Biochemist: What is the target, and where does the binder sit?

Structural biologist: It is Cro, a DNA-binding regulatory protein from phage lambda. The binder, a nanobody, sits where Cro's helices meet a hairpin of strands. All structures and binding outcomes here are predicted rather than measured.

Biochemist: Here is Cro: MEQRITLKDYAMRFGQTKTAKDLGVYQSAINKAIHAGRKIFLTINADGSVYAEEVKPFPSNKKTTA

And the starting nanobody: QWQLVESGGGLVQAGGSLRLSCTASGFTASDYSAAWYRQTAGNEREWVAFILVSGFQDYAKSVKGRFTISRDNAKNTVYLQMNSLKPEDTAVYYCATRRPTPFGRRERHWGQGTPVTVSS

Predicted structure:
């Protein structure tokens, strides 16, 4: 069964170190993503794997004047 | 050398309880997710429960409310407490963890299983 939660909420509940271990990344990557305000969602699969997806606006860049 | 050894299986009457143990050696079990699966003859292994490093856990619908997964980090052990057992719970129970591979992916690493028989 898949369950979806934001990276920020997961890390607030369980701590950045344990979150990093569940994702297979360094803690610094978790801290950096949260401070940058990235919209990352976690899906927890039945096999115990944790998958992350990032939602970015489209277009992804801020408007620029030509 | 990563090893997982299950124990605690046996014969029990319907409505009874058993606690399965999965003891790890060669690695620290609390650094990885753990899961229990079960298998009946002629069928694929069926997921029963998992527990993440964080402590987040979930269960198959067929066992939710009756089975509890837990850890004892001091003993490097994962448990499955099985209550209100039914004949349908009869299976060989396997613990598994997700082991890192050289390619950066994780793969399941299995124990050898412990048989559970629930008589009516």
């Amino acid at each position: 069964m898949e369950q979806r939660i934001t990276l920020k909420d997961y890390a607030m509940r369980f701590g950045q170190t344990k979150t990093a271990k569940d994702l297979g990344v360094y803690q610094s990557a978790i801290n950096k993503a949260i401070h940058a305000g990235r919209k990352i969602f976690l899906t927890i699969n039945a096999d115990g794997s944790v998958y992350a997806e990032e939602v970015k606006p489209f277009p992804s860049n801020k408007k620029t004047t030509a | 050398q990563w090893q997982l050894v299950e124990s605690g299986g046996g014969l029990v009457q319907a409505g009874g309880s058993l606690r399965l143990s999965c003891t790890a050696s060669g690695f620290t079990a609390s650094d990885y997710s753990a899961a229990w699966y079960r298998q009946t003859a002629g069928n694929e292994r069926e997921w029963v429960a998992f527990i993440l490093v964080s402590g987040f856990q979930d269960y198959a619908k067929s066992v939710k409310g009756r089975f509890t997964i837990s850890r004892d980090n001091a003993k490097n052990t994962v448990y499955l407490q099985m209550n209100s057992l039914k004949p349908e719970d009869t299976a060989v129970y396997y613990c598994a963890t997700r082991r890192p591979t050289p390619f950066g992916r994780r793969e399941r690493h299995w124990g050898q299983g412990t048989p559970v028989t629930v008589s009516s």

Numbering is sequential along each chain, not by an antibody scheme. What does Ser54→Val do in the nanobody's CDR2?

Structural biologist: Ser54 hydrogen-bonds to Cro's Tyr10 and Asp22 and rests against Phe14. Predicted binding is about unchanged, although the mutant cannot be placed reliably, so its contacts are unknown. The starting design remains the template, meaning the best design so far, on which each mutant is built.

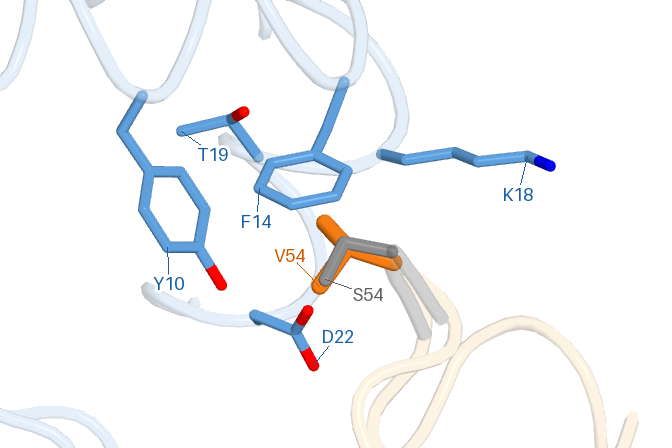
Ser54→Val near Cro's Tyr10, Phe14 and Asp22, with the old side chain gray, the new one orange and target residues blue. Throughout, dashed lines are the polar contacts of just the one model drawn; a bond that most other predictions lack is treated as absent in the text.

Biochemist: What about Phe50→Trp, Phe56→Trp and Arg106→Asn together?

Structural biologist: In CDR2, Phe50 covers Cro's Ile44, Ala46 and Gly48, and Phe56 meets its Gln3, Phe14 and Ile44. Arg106, in CDR3, grazes Cro's Lys21 and Gly24. The modelled interface is no better or worse, so the template stays. Both tryptophans add hydrogen bonds and Asn106 makes no lasting contact, while the nanobody's Ser54 loses a hydrogen bond to Cro's Asp22. Gains and losses may cancel.

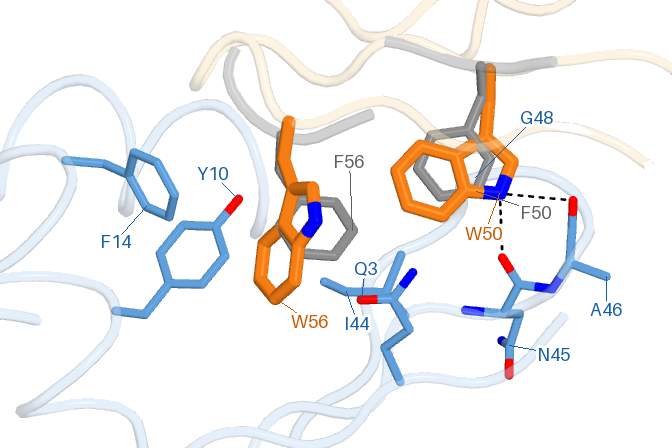
Phe50→Trp and Phe56→Trp beside Cro's Gln3, Phe14, Ile44 and Ala46.

Biochemist: And Leu52→Asn?

Structural biologist: This CDR2 leucine lies against Cro's Asp22, Ile44, Gly48 and Val50. Predicted binding holds level, and the replacement is not kept. Asparagine still touches Asp22 and hydrogen-bonds to Cro's Tyr10, perhaps compensating for the lost nonpolar packing.

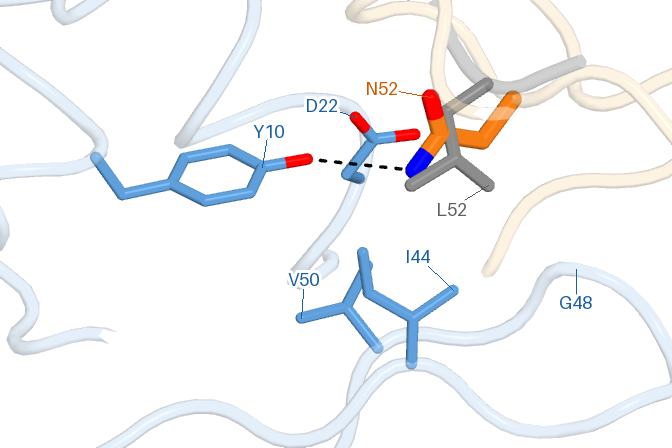
Leu52→Asn among Cro's Tyr10, Asp22, Ile44, Gly48 and Val50.

Biochemist: How do Val53→Ile, Gln57→Thr and Arg108→His fare?

Structural biologist: Val53, in CDR2, touches Cro's helical Lys18, Lys21 and Asp22, bonding to the last through its backbone. Gln57 in CDR2 and Arg108 in CDR3 have no stable partners. The modelled interface comes out much the same, leaving the template in place. Isoleucine preserves the backbone bond and the other two remain unengaged, so the changes look conservative.

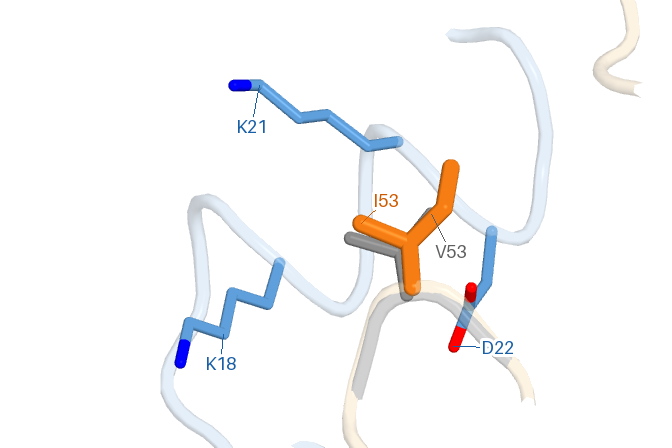
Val53→Ile beside Cro's Lys18, Lys21 and Asp22.

Biochemist: What happens with Phe50→Asn?

Structural biologist: That removes the ring lying over Ile44, Ala46 and Gly48 of Cro's hairpin. It is predicted to diminish binding and is dropped. No dependable arrangement of the complex emerges; a small polar amide probably suits this nonpolar patch poorly.

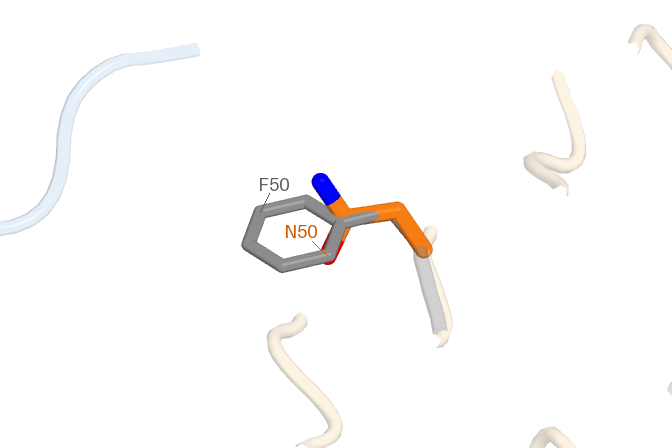
Phe50→Asn, with the old binder superimposed on the new pose.

Biochemist: And reversing a charge with Asp58→Arg?

Structural biologist: Asp58, in CDR2, hydrogen-bonds to Cro's Gln3. Expected binding hardly moves, so the template is unchanged. Arginine instead reaches Cro's Ile44 and bonds to its backbone, but some packing elsewhere disappears, apparently an even trade.

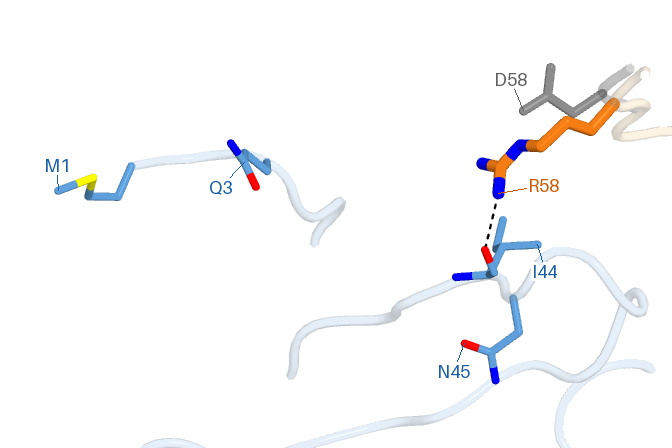
Asp58→Arg with Cro's Met1, Gln3, Ile44 and Asn45.

Biochemist: What about Phe50→Leu?

Structural biologist: Again the ring on Cro's Ile44, Ala46 and Gly48 goes. The modelled interface improves, and this mutant becomes the template. Leucine touches only Gly48, while the nanobody's Ser54 gains contact with Cro's Lys18, and Phe56 with Cro's Tyr10. Losses include the salt bridge from the nanobody's Asp31 to Cro's Lys21. A smaller side chain that is still hydrophobic may let CDR2 settle more comfortably.

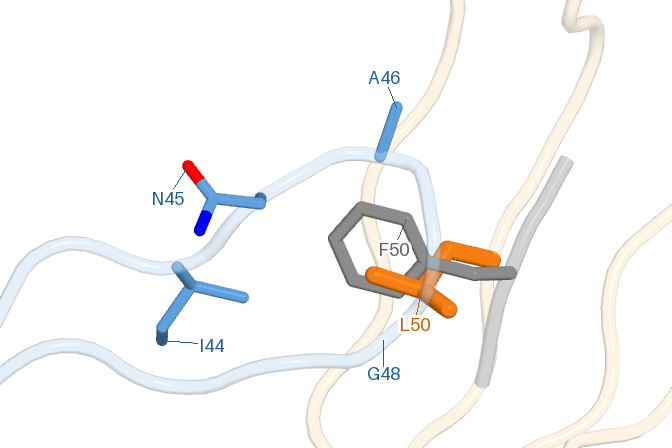
Phe50→Leu beside Cro's Ile44, Asn45, Ala46 and Gly48.

Biochemist: What does Arg108→His do alone?

Structural biologist: In this template, Arg108 just brushes Cro's Asp47. Predicted binding stays similar, and arginine is retained. Histidine brushes the same residue, suggesting that this position is too peripheral for its charge to matter much.

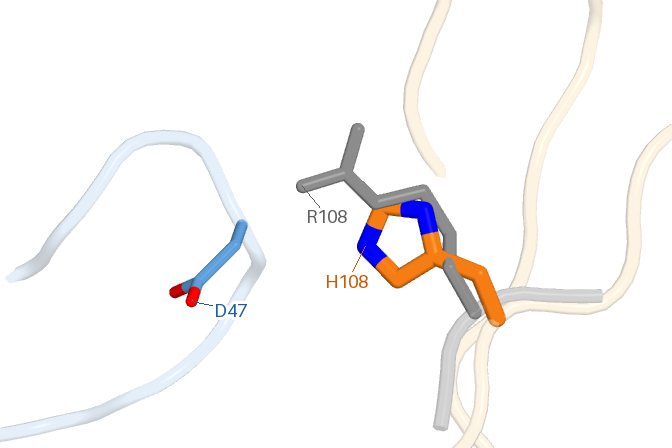
Arg108→His near Cro's Asp47.

Biochemist: And Val53→Asn?

Structural biologist: Val53 now leans on Cro's Lys21, with its backbone still bonded to Asp22. The modelled interface deteriorates sharply, so the replacement is discarded. The mutant has no trustworthy placement. A branched hydrophobic group against the lysine's carbon chain may help seat CDR2 in a way that asparagine cannot.

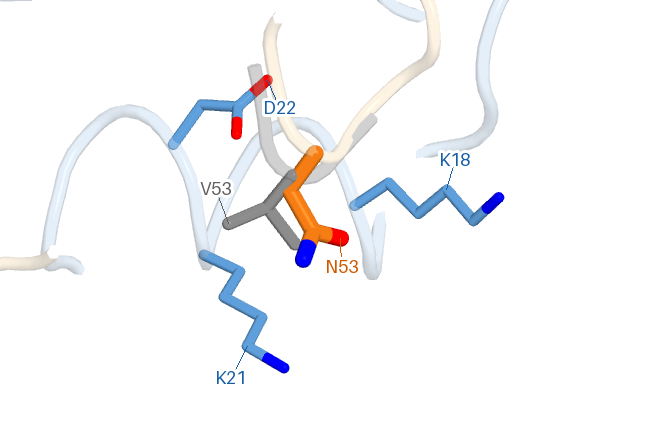
Val53→Asn with Cro's Lys18, Lys21 and Asp22.

Biochemist: How about Val53→Ile, Asp58→Arg and Thr101→Gly?

Structural biologist: Val53 has those same contacts, while neither Asp58 nor CDR3's Thr101 holds steadily to Cro. The combination is predicted to boost binding and becomes the template. Ile53 keeps valine's contacts, Arg58 meets Cro's Glu2 and bonds to the backbone of its Met1, and Gly101 skims Cro's Leu23 and Gly24. Arginine's reach or glycine's flexibility might help, but no replacement is isolated on this background, so none can take the credit.

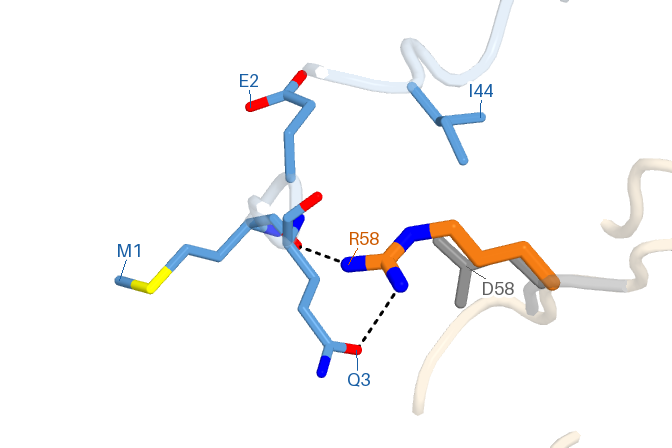
Asp58→Arg beside Cro's Met1, Glu2, Gln3 and Ile44.

Biochemist: What comes of Gly101→Val, Pro102→Ser and Arg106→Trp, all in CDR3?

Structural biologist: Gly101 and Pro102 lightly touch Cro's Leu23 and Gly24, and Arg106 has no regular partner. Here the modelled interface deteriorates, and the template stands. Val101 and Ser102 lose those touches, Trp106 grazes Cro's Asp47, and the nanobody's framework Trp47 loses its hydrogen bond to Cro's Ala46. Replacing glycine and proline could reshape the loop, though the three effects cannot be separated.

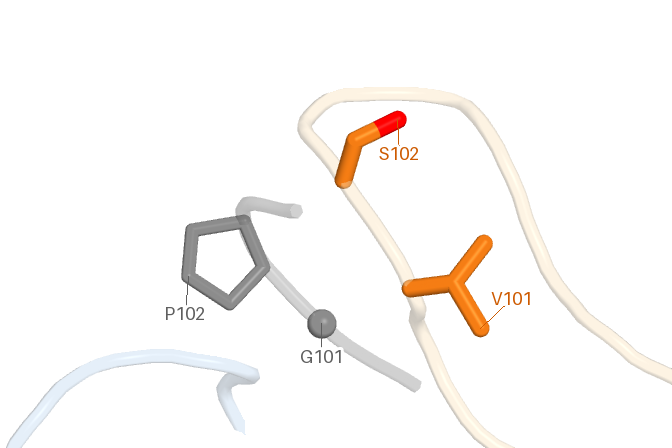
Gly101→Val and Pro102→Ser, with the old binder overlaid on the new pose.

Biochemist: And Arg98→His?

Structural biologist: Arg98, in CDR3, rests on Cro's Gly48 and Ser49. The replacement is predicted to leave binding about where it is, and is not adopted. Histidine keeps the Ser49 contact, which may be enough here.

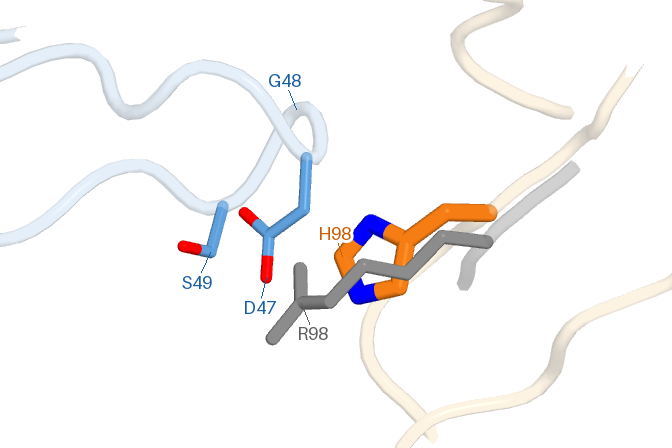
Arg98→His near Cro's Asp47, Gly48 and Ser49.

Biochemist: What about Ala35→Phe, Ser54→Glu and Gly101→Tyr?

Structural biologist: Ala35, in CDR1, scarcely reaches Cro's Ala46. Ser54 hydrogen-bonds to Cro's Tyr10 and Asp22, and Gly101 skims its Leu23 and Gly24. This mutant is predicted to diminish binding greatly and is set aside. Its position is too uncertain for contacts to be read. All three replacements add bulk, and glutamate could repel Asp22, but any of them might be responsible.

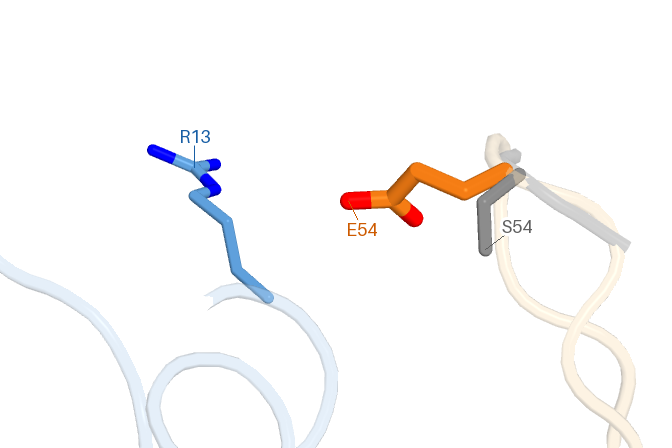
Ser54→Glu with Cro's Arg13, the old binder superimposed on the new pose.

Biochemist: And Phe103→Pro?

Structural biologist: Phe103, in CDR3, has no persistent contact with Cro. The modelled interface improves markedly, making this the template. Proline nestles against Ser49 and Tyr51 on a Cro strand, and the nanobody's Gly101 gains a backbone-to-backbone hydrogen bond with Cro's Val50. Proline's constrained ring probably favors a loop shape that fits along the strand.

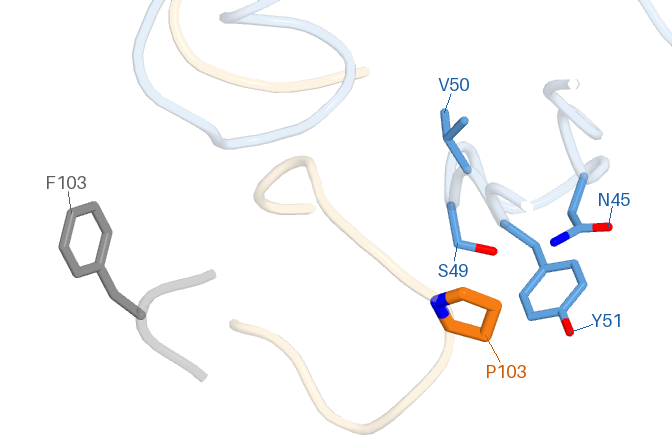
Phe103→Pro beside Cro's Asn45, Ser49, Val50 and Tyr51, with the old binder overlaid on the new pose.

Biochemist: Which design is best overall?

Structural biologist: The one carrying Phe50→Leu, Val53→Ile, Asp58→Arg, Thr101→Gly and Phe103→Pro. Its interface is confidently modelled, and it is predicted to bind far better than the start: QWQLVESGGGLVQAGGSLRLSCTASGFTASDYSAAWYRQTAGNEREWVALILISGFQRYAKSVKGRFTISRDNAKNTVYLQMNSLKPEDTAVYYCATRRPGPPGRRERHWGQGTPVTVSS

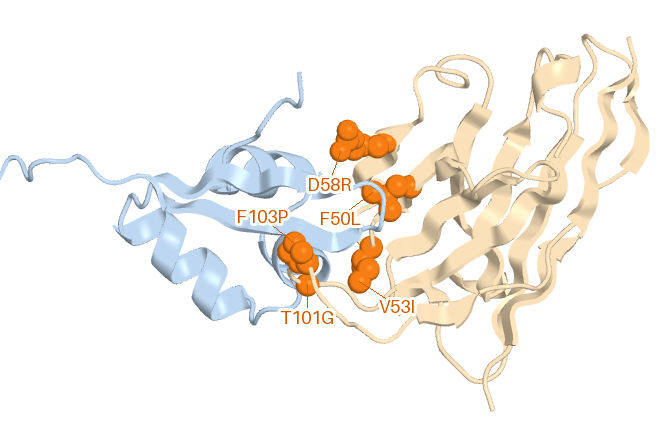
The whole final complex, with Cro pale blue, the nanobody pale orange and side chains that differ from the start as orange spheres.

Biochemist: So what does Cro want from a binder?

Structural biologist: The predictions favor a largely hydrophobic CDR2 spanning helices and hairpin: Leu50 on Cro's Gly48, Leu52 and aromatic Phe56 around its Ile44, and valine or isoleucine at 53 against its Lys21. Position 52 also tolerates asparagine. Small, polar Ser54 bonds to Cro's Tyr10 and Asp22, and framework Trp47 holds the backbone of Cro's Ala46. Arg58 and Arg98 form salt bridges with Cro's Glu2 and Asp47 respectively, though neither arginine shows an advantage alone. In CDR3, the models prefer Gly101 and Pro103 lying along Cro's strand.

They disfavor asparagine at nanobody positions 50 and 53. With less certainty about the individual culprits, they also argue against combinations that enlarge Gly101 while removing Pro102 or putting an acid at 54.